# Substitutions in a nanobody against an archaeal YbaK domain

The target is an archaeal YbaK/aminoacyl-tRNA synthetase-associated domain-containing protein, or possibly one domain of it.

Target sequence: MGLEEVIESLGGEMINVGKPVKTVAQAVKATGVSPRQIIKSLVLISEKGPILAIVDGESKVSLEKIKQHFGEVRLATPEEVKEITGFEVGGVPPVGINIKTIVDPKVLENEFVIGGGGRIDKLCKLSPKKIVEYQKAEIIEIRE

Starting nanobody, numbered sequentially along the chain: EVQLVESGGGLVQAGGSLRLSCVASGISFENGVAAWYRQPPGNERDWVATIMSSSISYADSVKGRFTVSRDNAKNTLYLQMNSLEPEDTATYYCWDGDNRIWGQGTLVTVSS

Co-folded model of the target and the binder:
Amino acid sequence: MGLEEVIESLGGEMINVGKPVKTVAQAVKATGVSPRQIIKSLVLISEKGPILAIVDGESKVSLEKIKQHFGEVRLATPEEVKEITGFEVGGVPPVGINIKTIVDPKVLENEFVIGGGGRIDKLCKLSPKKIVEYQKAEIIEIRE
Amino acid sequence: EVQLVESGGGLVQAGGSLRLSCVASGISFENGVAAWYRQPPGNERDWVATIMSSSISYADSVKGRFTVSRDNAKNTLYLQMNSLEPEDTATYYCWDGDNRIWGQGTLVTVSS
């Protein structure tokens, strides 16, 4: 099932921005939502394998907190992101990647969130509850 | 019409236990997302725990000491707090994620 089909099956929507949207600020400008409704999907390399870490757009991820759960961890390189996920950095979606997924509880405070849509010029709109359910994500406090 | 009412807060000595309740009216905790937060004096609100369907997640600082449970018949969410320490002093808030509603909070003071 392709990414757009997965998103739609979860009651979500793909948004074609028509120009690059790589930052939280750009996503806010394109959609008009609050920065807290933007999510960042980060690919990390840990001793236990790759991790998809999801935090809100107002927060920074804490590698120290993630280390407490998963051992030594680092941000994946752009090449590793593409190899692991099939997506480019800046377009990584919050669903459709079959790796260990962790979500910060602040993300769940939103009715809906805006994340990467699989390409740098696309976004997706999804319920964070659906993200957690679909990815079988663990809720862990991972923001600074 | 929709409201959350926390109760069970109070003064307790370190090492003690306390059970907080959050009664919902106008909504149901069943099948929804609900959470406990706390706000220490002079600090920002901290996440304590989230219940989502049958899955419960806890902040590292309370894991093993605090337990969330739910009574669907009473539409009530509980926070059992054991082995309390002075750093647990805070106003504790119940939150419903489906309606994005906060309770008014219940104060817990843990003395040494």

All structures and binding effects described here are computed, not measured.

## Step 1: S57L and D98Q

The binder's Ser57 in CDR2 becomes leucine, and Asp98 in CDR3 becomes glutamine. Neither original residue has known partners, because the starting design cannot be placed reliably on the target. The predicted result is a loss of binding relative to the start, which remains the working design. The variant's placement is also uncertain, and neither substitution can be singled out.

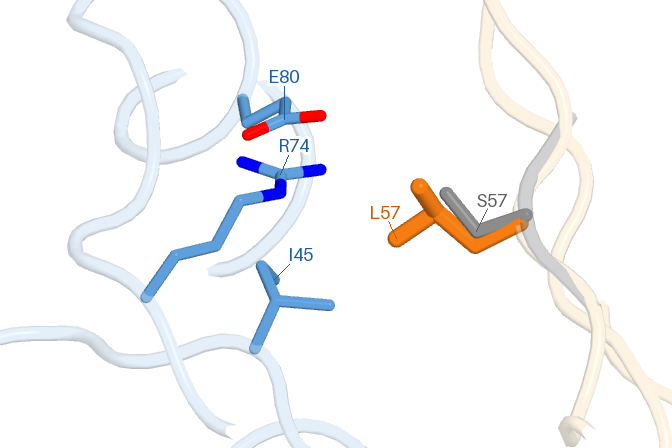
S57L near target Ile45, Arg74 and Glu80, with the old binder superposed on the new pose, the old side chain gray, the new one orange and target residues blue. Here and below, any dashes link polar atoms that lie close in one sampled model; only those that persist from model to model count as bonds in the text.

## Step 2: R100S

Arg100 in the binder's CDR3, likewise without assignable contacts, becomes serine. The variant is predicted to underperform the working design and is set aside. A long, positively charged side chain is gone, but without a trustworthy pose the loss cannot be traced to an interaction.

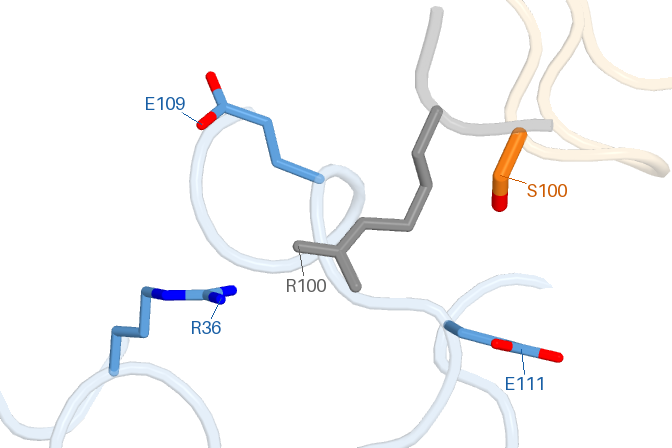
R100S with target Arg36, Glu109 and Glu111.

## Step 3: V33D

Aspartate replaces the binder's Val33 in CDR1, whose partners are unknown. The computed verdict on V33D is worse, so valine stays. The binding mode remains unresolved, though a charge may be unwelcome at this nonpolar position.

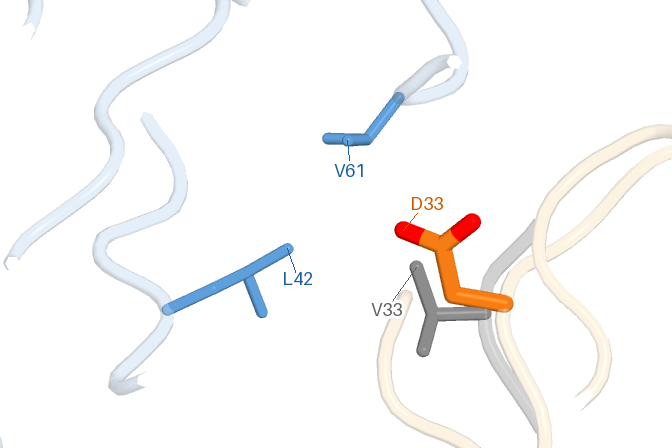
V33D near target Leu42 and Val61, with the old binder superposed on the new pose.

## Step 4: D98P

The binder's Asp98, still without defined contacts, becomes proline. The variant's predicted hold on the target is weaker, and it is dropped. Proline removes a charge and restricts the backbone, but no dependable pose emerges to show whether either matters.

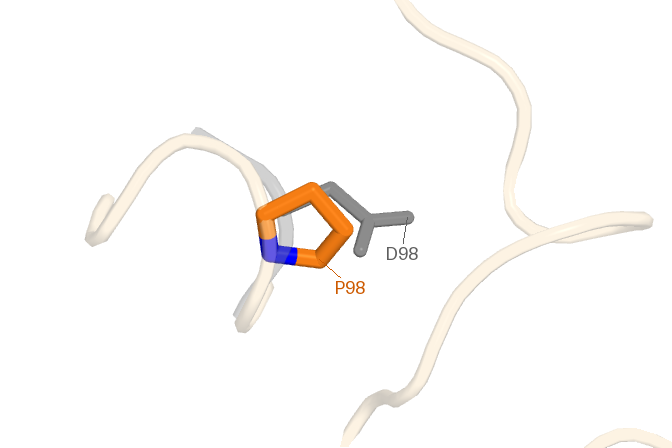
D98P with the old binder superposed on the new pose and no target residue near enough to draw.

## Step 5: M52L and S55R

In the binder's CDR2, Met52 becomes leucine and Ser55 becomes arginine; neither has established partners beforehand. Here the pair raises predicted binding, and both enter the working design.

A credible pose now appears. Leu52 rests against Val132 and Glu133 in a target helix, while Arg55 hydrogen-bonds to the backbone of the target's loop residue Ala137. Branched leucine plausibly suits the nonpolar valine, and arginine has the reach to donate to a backbone carbonyl. The credit cannot be divided between them.

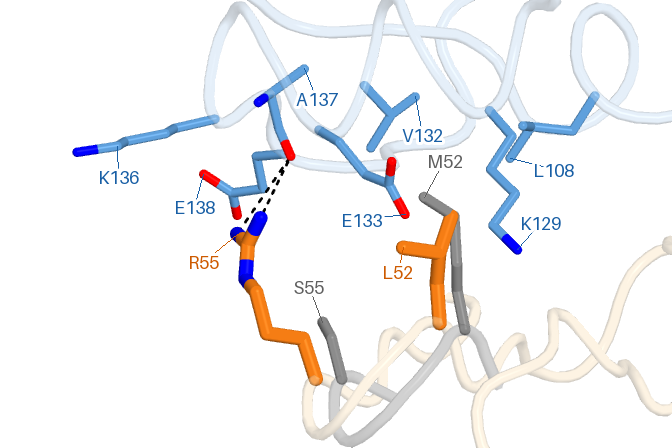
M52L and S55R with target Leu108, Lys129, Val132, Glu133, Lys136, Ala137 and Glu138.

## Step 6: G32L

The binder's Gly32 in CDR1, which grazes target Lys129, becomes leucine. The calculation gives a gain over the working design, and the substitution is kept.

Leu32 makes no lasting contact with the target, but its neighbor Val33 now lies against Lys129. The benefit is therefore probably indirect: replacing flexible glycine may steady the loop in a useful shape.

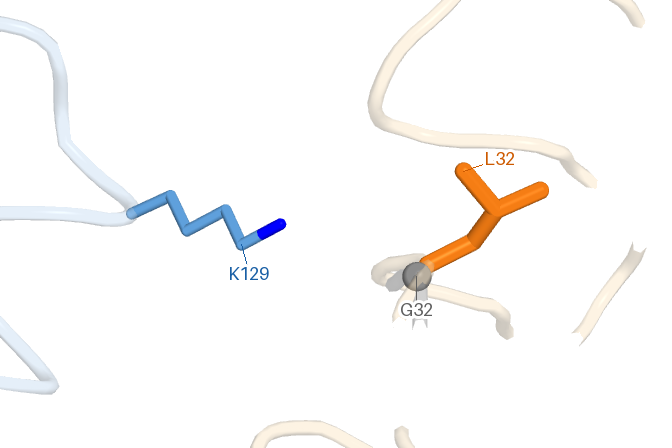
G32L with target Lys129.

## Step 7: N31A and R55Y

The binder's Asn31 in CDR1, whose backbone hydrogen-bonds to target Lys129, becomes alanine. Arg55, which in the current model only brushes target Lys136, Ala137 and Glu138, becomes tyrosine. The variant is predicted to underperform the working design by a wide margin, and neither change is kept.

The pose is no longer reliable. Alanine retains the backbone groups but could alter the loop's shape, while tyrosine trades a flexible cation for a rigid ring. Either could be responsible.

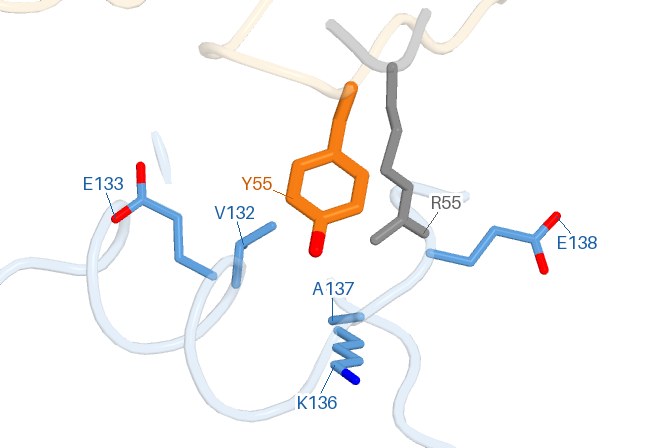
R55Y with target Val132, Glu133, Lys136, Ala137 and Glu138.

## Step 8: S57M

The binder's Ser57, which sits against Ile139 on a target strand, becomes methionine. The predicted verdict is much worse, so serine stays.

The variant has no convincing placement. Methionine might seem a natural partner for isoleucine, but serine already reaches it, and a longer side chain may push the surfaces apart.

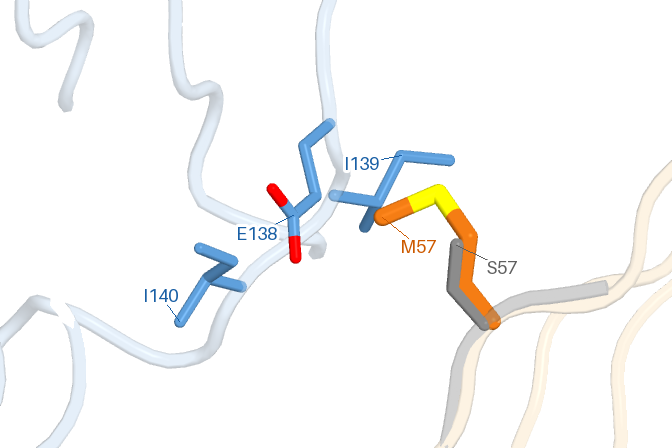
S57M near target Glu138, Ile139 and Ile140, with the variant superposed on the earlier design's pose.

## Step 9: R55N

Asparagine replaces the binder's Arg55, in light contact with target Lys136, Ala137 and Glu138. The modelled hold on the target is weaker, and arginine is retained.

Asn55 finds no consistent partner. It can donate hydrogen bonds, but probably lacks the reach, and offers no positive charge near Glu138. The tyrosine of step 7 also lacks that charge.

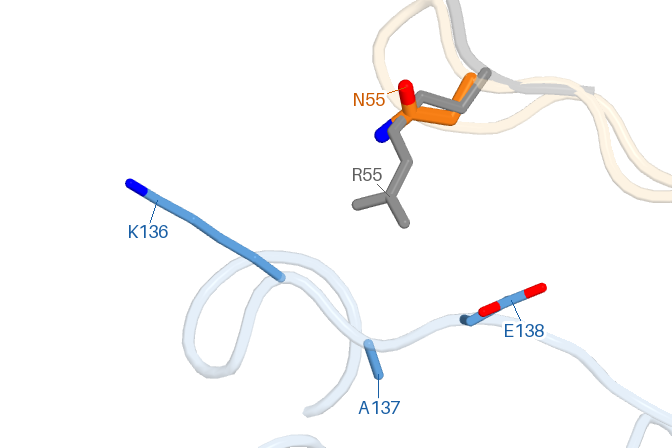
R55N with target Lys136, Ala137 and Glu138.

## Step 10: V33L

The binder's Val33, resting on target Lys129, becomes leucine. Here the substitution raises predicted binding sharply and joins the working design.

Leu33 makes only glancing contact with target Leu108 and Lys129, which does not explain so large a gain. A longer nonpolar side chain may fit better between Leu108 and the hydrocarbon stem of Lys129, a reading compatible with the poor showing of aspartate in step 3.

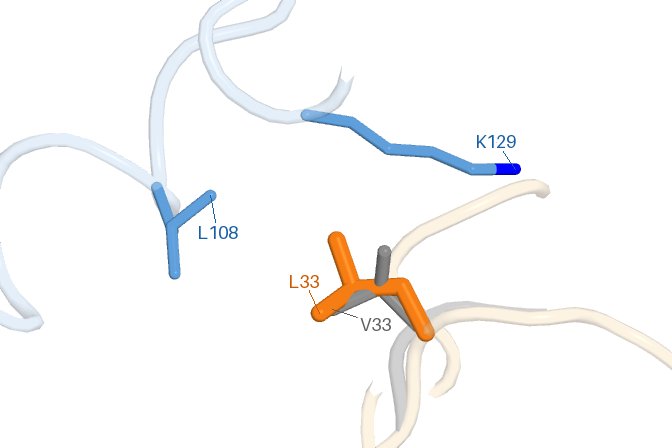
V33L with target Leu108 and Lys129.

## Step 11: G97F

The binder's Gly97 in CDR3, which has no persistent target contact, becomes phenylalanine. The predicted result is a large loss relative to the working design, so glycine remains.

Phe97 packs against Leu108 and Glu109 in a target helix, but the binder's Trp95 loses its contact with Glu109. The ring may displace Trp95, or the loop may need glycine's conformational freedom. A new contact can evidently come at the expense of an existing one.

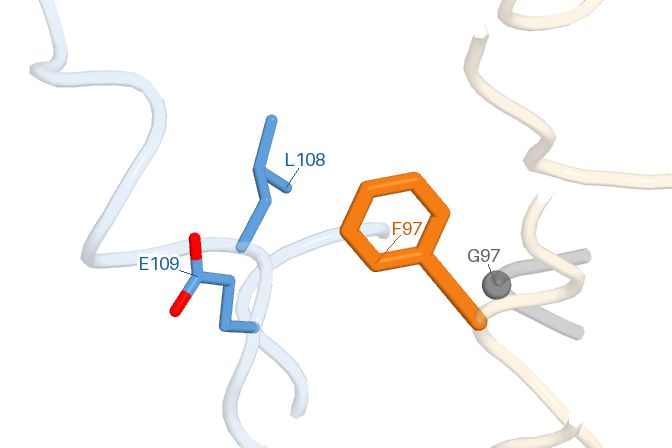
G97F with target Leu108 and Glu109.

## Step 12: L32N

The binder's Leu32, without a stable partner on the target, becomes asparagine. The variant is predicted to perform about like the working design, which keeps leucine.

Asn32 grazes target Lys129, and the binder's Asp98 gains packing against that lysine. Since polar and nonpolar residues serve similarly, the gain in step 6 probably owes more to replacing glycine than to leucine's hydrophobicity.

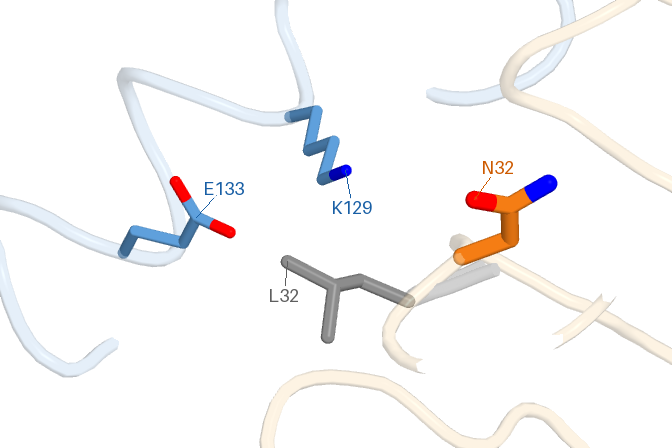
L32N with target Lys129 and Glu133.

## Step 13: S57M and G97F

Methionine replaces the binder's Ser57, which lies against target Ile139, and phenylalanine replaces Gly97, which has no regular partner. The computed verdict is much worse, and both are discarded.

No reliable pose remains. Each substitution has already lowered predicted binding steeply on its own, and there is no sign that one compensates for the other.

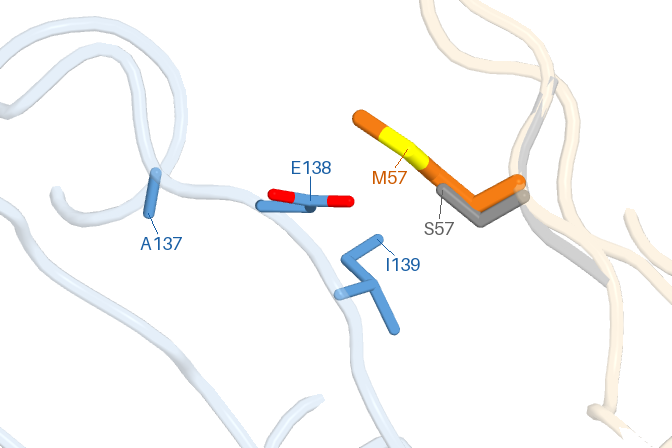
S57M with target Ala137, Glu138 and Ile139.

## Step 14: L32N and L52F

The binder's Leu32, with no lasting target contact, becomes asparagine, while Leu52, packed against target Lys129 and Val132, becomes phenylalanine. The predicted hold on the target is weaker, and the working design stands.

Asn32 has no steady partner, whereas Phe52 contacts Lys129, Val132 and also Glu133. Because L32N alone is about neutral, L52F is the likely cause. A flat, bulky ring may fit this helix surface less well than leucine despite touching more of it.

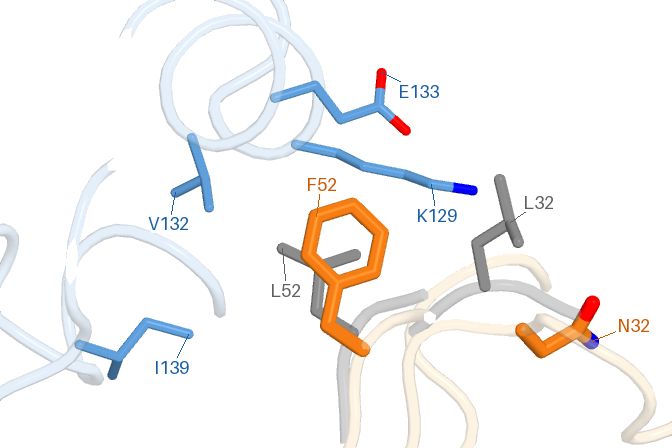
L52F and L32N with target Lys129, Val132, Glu133 and Ile139.

## Step 15: S57L

The binder's Ser57, in contact with target Ile139, becomes leucine, this time alone. Here the substitution lowers predicted binding steeply and is not kept.

As with methionine, the pose becomes uncertain. Both larger hydrophobic residues fare badly, suggesting that space is tight or that serine's hydroxyl helps organize the binder locally.

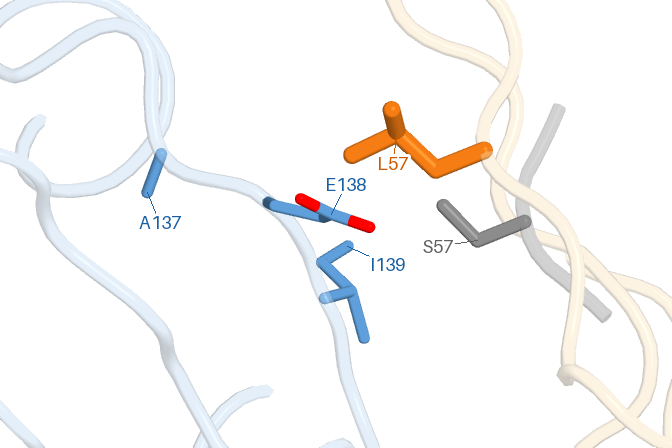
S57L with target Ala137, Glu138 and Ile139.

## The final design

The best design is that of step 10, carrying G32L, V33L, M52L and S55R. It is predicted to bind far better than the start, with a confidently modelled interface.

Final sequence: EVQLVESGGGLVQAGGSLRLSCVASGISFENLLAAWYRQPPGNERDWVATILSSRISYADSVKGRFTVSRDNAKNTLYLQMNSLEPEDTATYYCWDGDNRIWGQGTLVTVSS

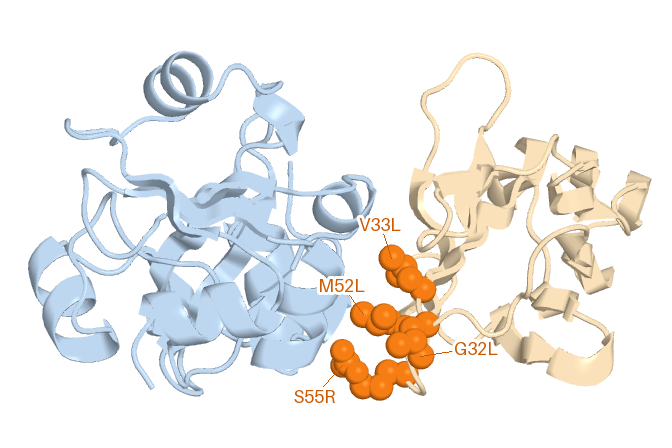
The final complex, with the target pale blue, the binder pale orange and side chains that differ from the start as orange spheres.

## What this target wants from a binder

The predictions favor moderately sized aliphatic side chains facing the target's helices: leucine at binder position 52, against Lys129 and Val132, and leucine at 33, near Leu108 and Lys129. At 55 they favor arginine, which reaches the backbone of target Ala137. Position 32 accepts leucine or asparagine about equally.

Unchanged residues carry much of the modelled interface. In CDR3, Trp95 packs against target Glu109, Asp98 forms a salt bridge with Lys129, and Arg100 hydrogen-bonds to the Glu109 backbone while lying against Asn110 and Glu111. These charge pairings may explain the early losses at 98 and 100, although those variants lack reliable poses. In CDR2, Thr50 and Ser57 meet target Ile139. From the framework, Trp47 covers target Pro105, Ile139 and Glu141, while Tyr37 and Asp60 hydrogen-bond to Glu109 and His69, respectively. Positions 37, 47, 50, 60 and 95 are never varied, so their preferences are untested.

The predictions favor keeping serine at 57 and glycine at 97. They argue against bulky hydrophobic residues at either site, aspartate at 33, a shorter neutral residue at 55 and probably an aromatic ring at 52.